# Reading a nanobody interface on a Streptomyces SRPBCC protein

The target is an SRPBCC family protein from Streptomyces: MAHQLRPVGLDFVETAPVRLVFGRETRAAPETVFRALAEDVAGWSRWMTGVRSARPTEGGREVRLRGGVRFAETVIVSTAPEVYAYRVDTANVPGARAWLEEWHLTPYGTGTRVRMTFAMDGTAPFRAVCRLAAPGMGRAIREGIRALDAGL

The starting binder is a 124-residue nanobody: QVQLVETGGGLVQPGGSLRLSCTASGFLFAAYIMNWVRQAPGKGLEWLSGISRYGKKTSYADSVKGRFTISRDNAKNTLYLQMNSLQPDDTAVYFCARSTAADITSDLDAFNYWGQGTQVTVSS

Backbone model:
Amino acid sequence: MAHQLRPVGLDFVETAPVRLVFGRETRAAPETVFRALAEDVAGWSRWMTGVRSARPTEGGREVRLRGGVRFAETVIVSTAPEVYAYRVDTANVPGARAWLEEWHLTPYGTGTRVRMTFAMDGTAPFRAVCRLAAPGMGRAIREGIRALDAGL
Amino acid sequence: QVQLVETGGGLVQPGGSLRLSCTASGFLFAAYIMNWVRQAPGKGLEWLSGISRYGKKTSYADSVKGRFTISRDNAKNTLYLQMNSLQPDDTAVYFCARSTAADITSDLDAFNYWGQGTQVTVSS
């Protein structure tokens, strides 16, 4: 069942008990990457492995993953073309207590170096599962970043 | 435009103290790890200290540990270096630098913007 998580600010990227950082370069320009992240929210299902659907809401997003995980999120930073971050307000992930995701974009030639950070807290089993899932999460994130090379 | 401007340098006697400031503009300051680096006359660049985005972690080179304190005020877009117990060997141009790395690093290749520097001279 879905439950409410603790609201956190961007400083949670430094204080979270579980912090997973993934990165990869793309040939897409920072502005193009930022539009895909922040402006074309519905388009996430086309490039991000594991996203079944996503849609914008007032001040946030609603995201459904394959396998039935659902997130309702609030966008807390949207500074184009540099930083996009959102926190999870509700989720149906047992044991999750706080959850923030941040995308950090840096120019790399004519393209972009993308860094994605998961900052999470929860019960001990939740934290252990997050750490065990990290390689798969990293592969999905890096594959999604590479898909942006295809132009959209 | 990304800009980093150092101030607070000057002449100080051995054993004295100075506080350097670095004012940032043109970017989201809280999104970046910040660093102090110095260059003594005729020497290469020496990384001194780094601070995480919200100040929860700091790191120092052995040469300044215990004497120098890095801090930041994100509301003022300003990085600081408090330098105590200054010695003649601390004479250098001091630079602030912005890192794109996810964690504090002394690898200068990770720093993509640098200030113009401020001169610190420690002399009798």

The site combines a helical stretch of the target, around Leu10 to Thr15, with neighbouring strands. It offers hydrophobic side chains such as Leu10 and Val83 among many charged ones, including Glu14, Arg19, Glu82, Glu102 and Arg115. Of the nanobody's binding loops, CDR1 lies by target Glu82 and His104, CDR2 meets the helix, and CDR3 reaches the two arginines.

All structures and outcomes here are computed, and none comes from an experiment. Each design makes one edit to the parent, meaning the best design so far. Residues are numbered sequentially along each chain, not by an antibody scheme.

## 1. S52P

Replacing Ser52 in CDR2 with proline leaves predicted affinity about the same. The serine hydrogen-bonds to target Glu14, which the proline only grazes. Binder Arg53 now rests against that glutamate, perhaps making up for the lost bond. The starting design remains the parent.

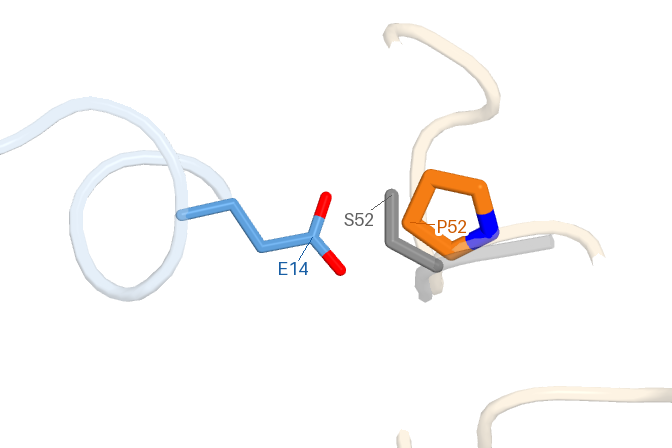
S52P beside target Glu14, with the old side chain in gray, the new one in orange and target residues in blue. Only one of the repeated predictions is pictured each time, with dashes for its possible hydrogen bonds; the text goes by what most predictions agree on, which may be fewer bonds.

## 2. Y54F

With phenylalanine in place of CDR2's Tyr54, computed binding goes up. Both rings lie against target Leu10, Asp11 and Glu14, and both designs have a backbone hydrogen bond to Glu14, so the contacts do not explain the gain. Possibly the tyrosine's hydroxyl gives up water without finding a partner. Y54F is carried forward.

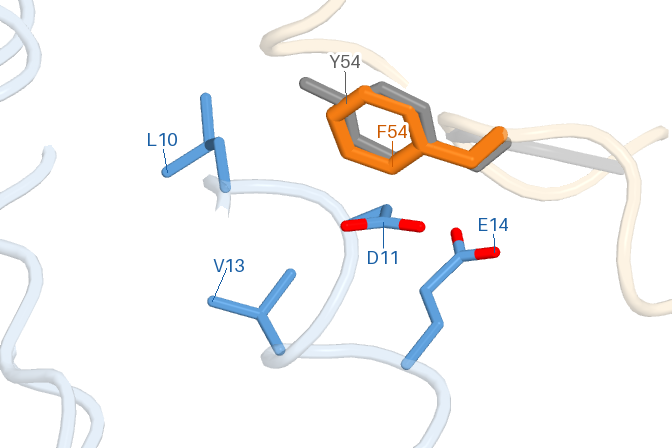
Y54F with target Leu10, Asp11, Val13 and Glu14.

## 3. R53Y

Next door, Arg53 becomes tyrosine, and predicted affinity rises. The arginine forms a salt bridge with target Glu102, but also brings its positive charge close to target Arg115. Tyrosine keeps the backbone hydrogen bond to Glu14, packs against the target's Leu10, Val13 and Glu102, and hydrogen-bonds to Glu102 and His104. Elsewhere, binder Ala31 and Ala102 pick up contacts with target Val83 and Val21 respectively, though binder Lys57 comes near the like-charged target Arg19.

A neutral ring with a polar tip seems well matched to this partly greasy, partly polar spot. R53Y joins the parent.

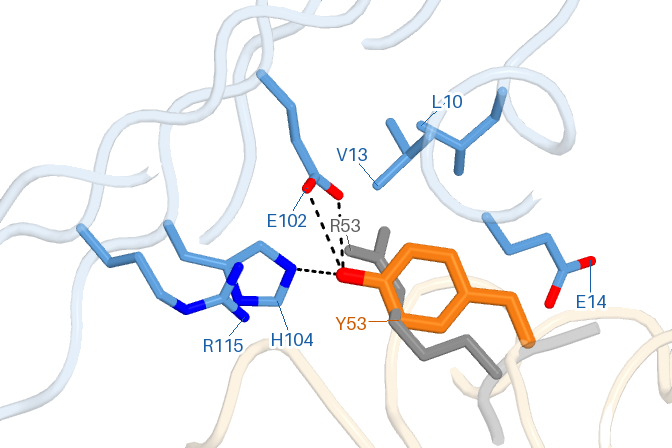
R53Y among target Leu10, Val13, Glu14, Glu102, His104 and Arg115.

## 4. K56G

Cutting CDR2's Lys56 back to glycine is predicted to be harmful. In this parent, the lysine makes a salt bridge with target Asp11 and lies along Glu14 and Thr15. Glycine retains only a faint touch on Glu14. Binder Tyr53 gains a hydrogen bond to target Arg115, but that apparently cannot replace a long, positive side chain beside an acidic helix. Lys56 stays.

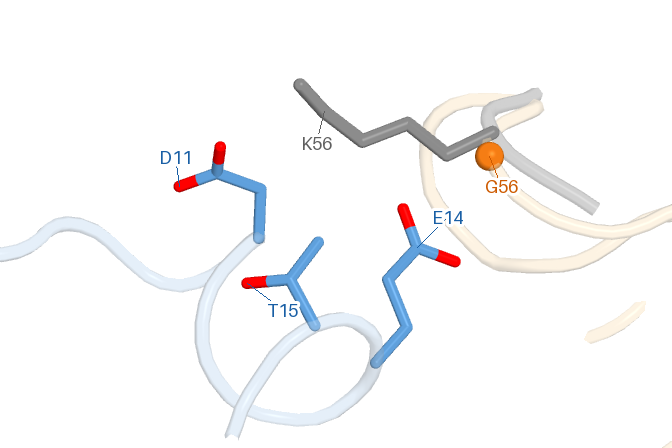
K56G next to target Asp11, Glu14 and Thr15.

## 5. Y32F

In CDR1, changing Tyr32 to phenylalanine raises predicted affinity. The hydrogen bond to target Glu82 goes, while the ring keeps its packing with Glu82 and His104 and adds Val83. Binder Leu28 also loses its contact with target Thr79 and its backbone hydrogen bond to Glu82.

Hydrogen bonds near a protein's surface compete with water and can be worth little, so better hydrophobic packing may outweigh them here. This design becomes the parent.

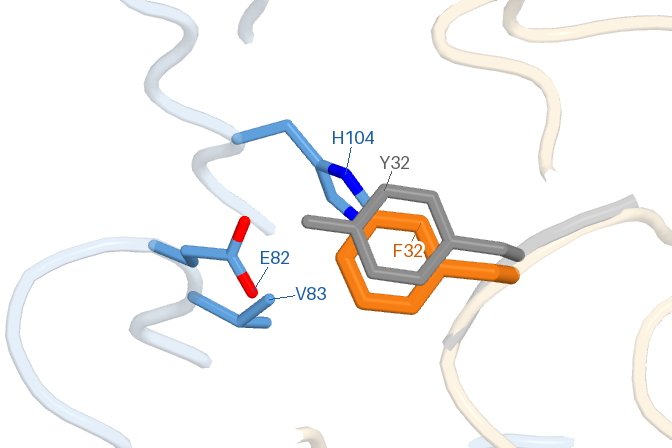
Y32F with target Glu82, Val83 and His104.

## 6. F27H

Computed binding goes down when CDR1's Phe27 becomes histidine. Either residue only brushes target Glu82, so the interface offers no clear reason. The phenylalanine may help support the loop in a way that a smaller, more polar ring cannot. The edit is dropped.

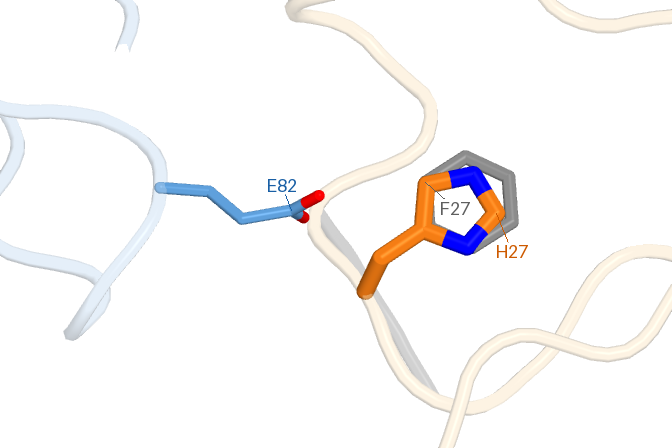
F27H near target Glu82.

## 7. F27Y

Tyrosine at the same position is predicted to be harmless, with no real gain. It too has little contact with target Glu82, and binder Tyr53 loses its backbone hydrogen bond to target Glu14 at no evident cost. Taken with the histidine design, this suggests that position 27 prefers a six-membered aromatic ring, with or without a hydroxyl. The parent keeps Phe27.

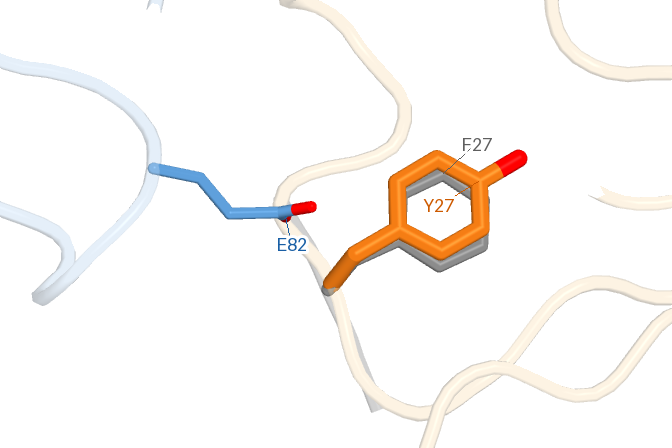
F27Y near target Glu82.

## 8. G55Y

Putting tyrosine in place of CDR2's Gly55 makes predicted affinity fall sharply. Like the glycine, the new ring hardly reaches target Glu14. Binder Tyr53, however, loses its packing with target Leu10 and Glu102 and leans on Glu14 instead. Glycine allows backbone shapes that other residues resist, so the bulky replacement may distort the loop. Gly55 is retained.

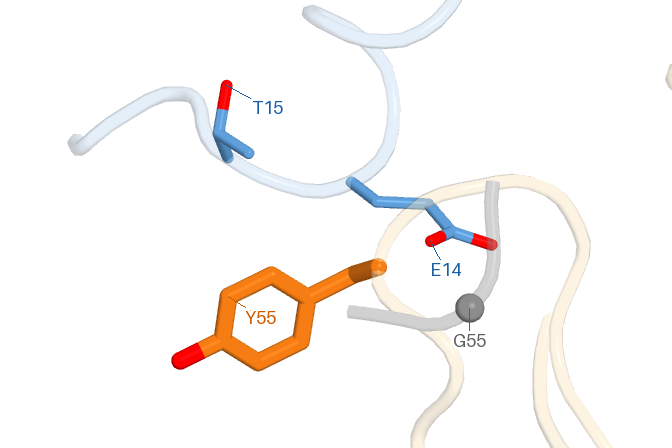
G55Y beside target Glu14 and Thr15.

## 9. T100W

Swapping Thr100 in CDR3 for tryptophan leaves computed binding about level. The backbone hydrogen bond to target Arg115 persists, and the large ring adds packing with target Thr106 and Arg113. Contacts with target Glu14 also shuffle: binder Ser52, Phe54 and Lys56 gain some, while Tyr53 loses its backbone bond. There is evidently room for bulk here, but extra contact need not bring a benefit. The parent is unchanged.

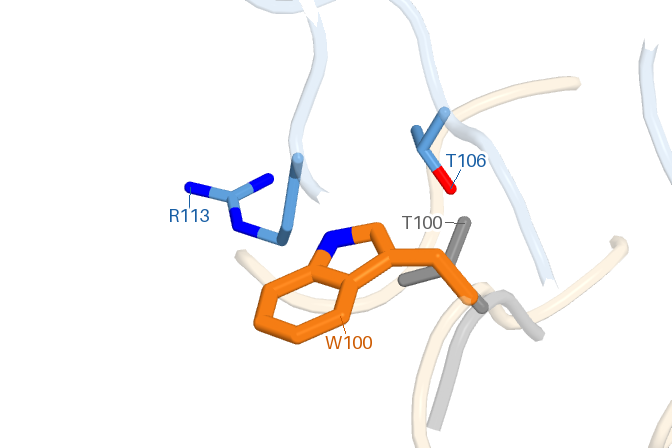
T100W with target Thr106 and Arg113.

## 10. A31V

Enlarging CDR1's Ala31 to valine is predicted to be very harmful. Valine preserves the alanine's packing with target Val83 and its backbone hydrogen bond to His104, and also reaches Leu10. Meanwhile binder Tyr53 loses its own contact with Leu10, along with its backbone bond to Glu14. The branched side chain probably crowds a space that the tyrosine uses better. Ala31 stays.

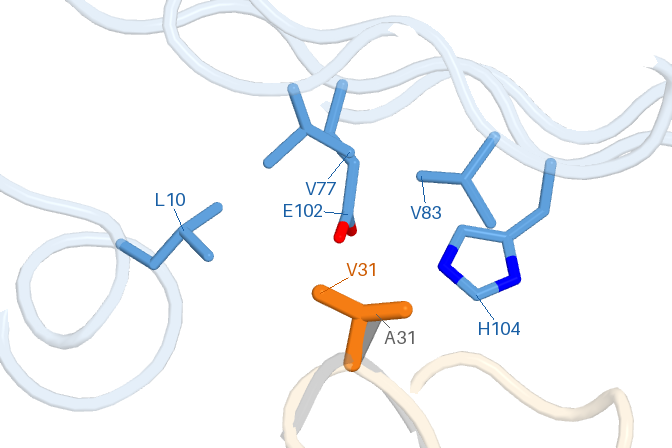
A31V among target Leu10, Val77, Val83, Glu102 and His104.

## 11. D103G

When Asp103 in CDR3 becomes glycine, predicted affinity falls. The aspartate forms a salt bridge with target Arg19, whereas glycine makes no lasting contact with the target. Binder Phe54 gains packing with target Glu14, but the missing charge pair, and perhaps a floppier loop, seem to matter more. The edit is not kept.

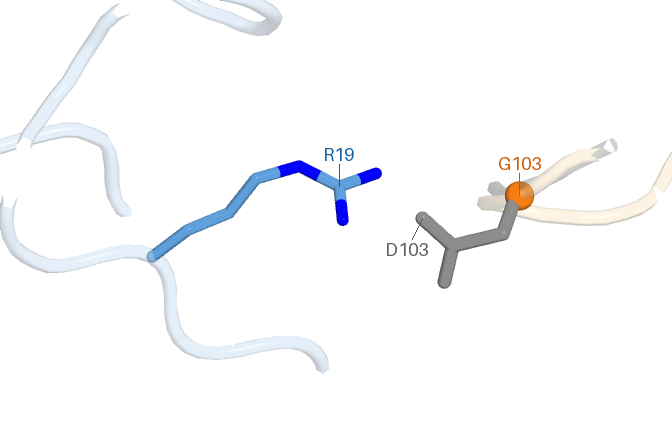
D103G beside target Arg19.

## 12. R98V

Replacing Arg98, at the base of CDR3, with valine sends computed binding far down. The arginine pairs with target Glu82, and the short, neutral valine has no steady partner on the target. Binder Ala101 also loses its backbone hydrogen bond to target Arg115, although binder Leu28 regains one to Glu82 and Phe54 adds contact with Glu14. Arg98 may both supply a salt bridge and help position its loop. It remains in the parent.

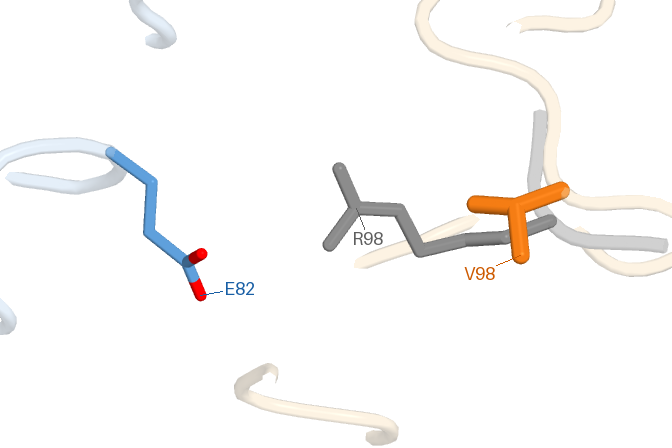
R98V beside target Glu82.

## 13. A102E

Glutamate in place of the binder's Ala102, in CDR3, lowers predicted affinity. Both residues make a backbone hydrogen bond to target Arg19 and sit against Val21 and Arg115. Despite those two arginines, the new acid forms no salt bridge. Binder Ala101 loses its backbone bond to Arg115, while binder Lys56 gains one to target Glu14. A larger side chain with an unpaired charge plausibly disturbs the loop's close fit, and the alanine is kept.

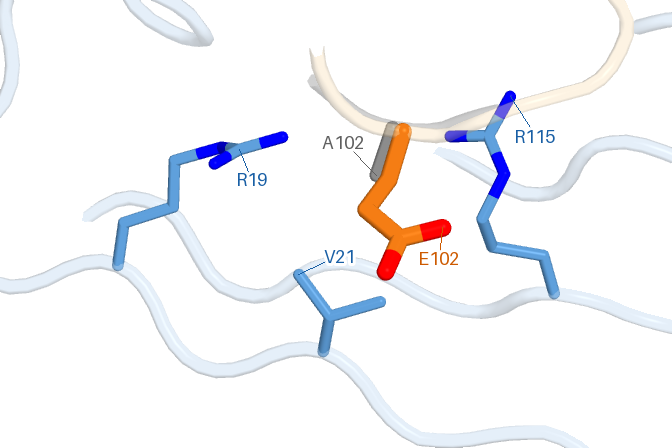
A102E with target Arg19, Val21 and Arg115.

## 14. Y53K

Changing CDR2's Tyr53 to lysine is predicted to be harmful. Lysine behaves much like the starting arginine: it keeps the backbone bond to target Glu14 and forms a salt bridge with Glu102, but sits near the positive Arg115. The ring's packing with target Leu10 and Val13 disappears, as does the hydrogen bond to His104. Both positive residues trail tyrosine, suggesting that fit counts for more than a charge pair here. Tyr53 stays.

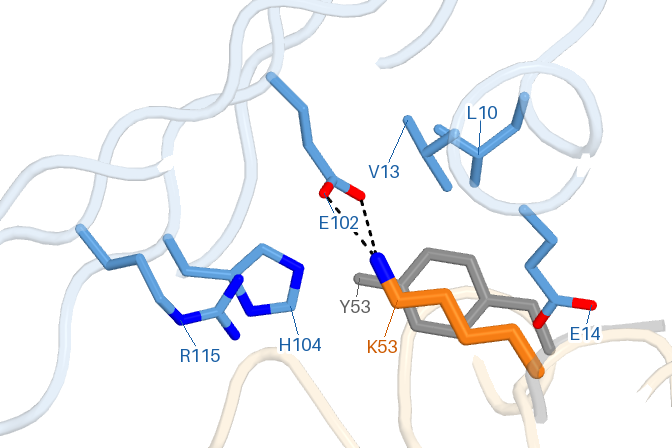
Y53K among target Leu10, Val13, Glu14, Glu102, His104 and Arg115.

## 15. A31R

With arginine replacing Ala31 in CDR1, predicted affinity drops steeply. Alanine fits against target Val83 and makes a backbone bond to His104, but the arginine design cannot be placed reliably on the target, so its contacts are unknown. Since valine also fares badly, lack of space is a reasonable guess. The edit is discarded.

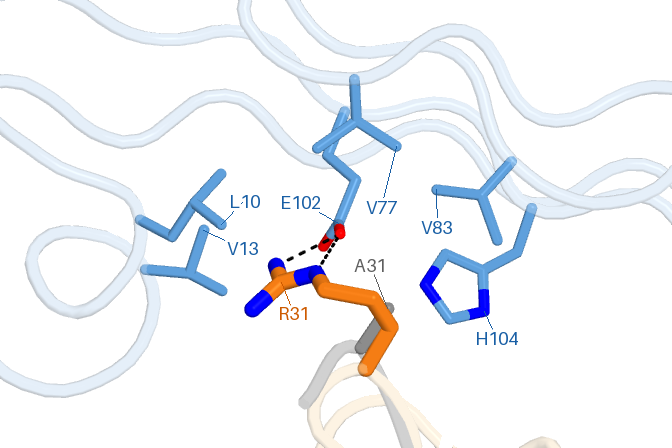
A31R with target Leu10, Val13, Val77, Val83, Glu102 and His104.

## 16. F54M

Computed binding goes down when methionine replaces Phe54 in CDR2. It keeps the contact with target Asp11 and the backbone bond to Glu14, but packs against Glu14 instead of Leu10. Binder Phe32 also loses its packing with target Glu82, as does binder Lys56 with Glu14. A flat, rigid ring may cover Leu10 better than a flexible chain can. The parent keeps Phe54.

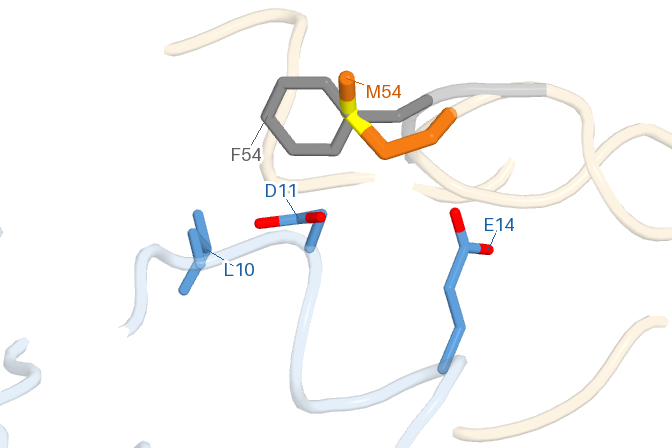
F54M next to target Leu10, Asp11 and Glu14.

## What this target wants from a binder

The best design of the series carries Y32F, R53Y and Y54F, and its predicted binding is far better than that of the start, with a confidently modelled interface.

Its sequence is: QVQLVETGGGLVQPGGSLRLSCTASGFLFAAFIMNWVRQAPGKGLEWLSGISYFGKKTSYADSVKGRFTISRDNAKNTLYLQMNSLQPDDTAVYFCARSTAADITSDLDAFNYWGQGTQVTVSS

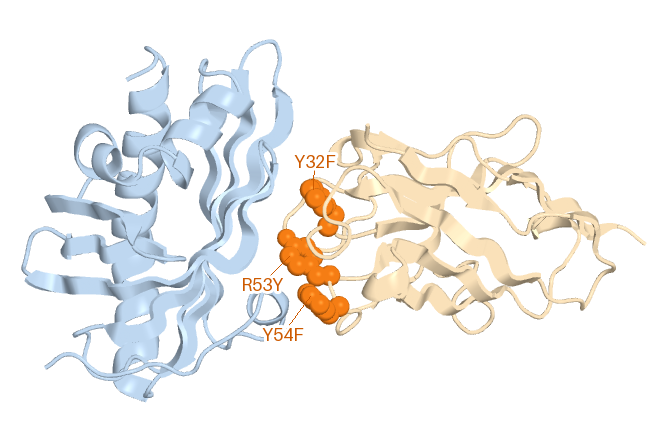
The whole final complex, with the target in pale blue, the binder in pale orange and the side chains changed by Y32F, R53Y and Y54F as orange spheres.

At the target's helix, the predictions favor aromatic side chains in CDR2. Tyr53 covers target Leu10 and Val13 while hydrogen-bonding to Glu102 and His104, and Phe54 lies over Leu10 and Asp11. Beside them, glycine is preferred at 55 and lysine at 56. In CDR1, they favor a small Ala31 and a hydrophobic Phe32 against target Val83 and His104, with phenylalanine or tyrosine at 27.

In CDR3, the predictions favor two salt bridges, binder Arg98 with target Glu82 and binder Asp103 with target Arg19. Between them, residues 100 to 102 make backbone hydrogen bonds to target Arg115 and Arg19. Tryptophan at 100 is tolerated without benefit, as is proline at 52 in CDR2.

The edits predicted to cost most are adding bulk at 31 or 55 and removing the arginine at 98. The predictions also argue against a positive charge at 53, methionine at 54, histidine at 27, glutamate at 102, and stripping the side chains from 56 or 103.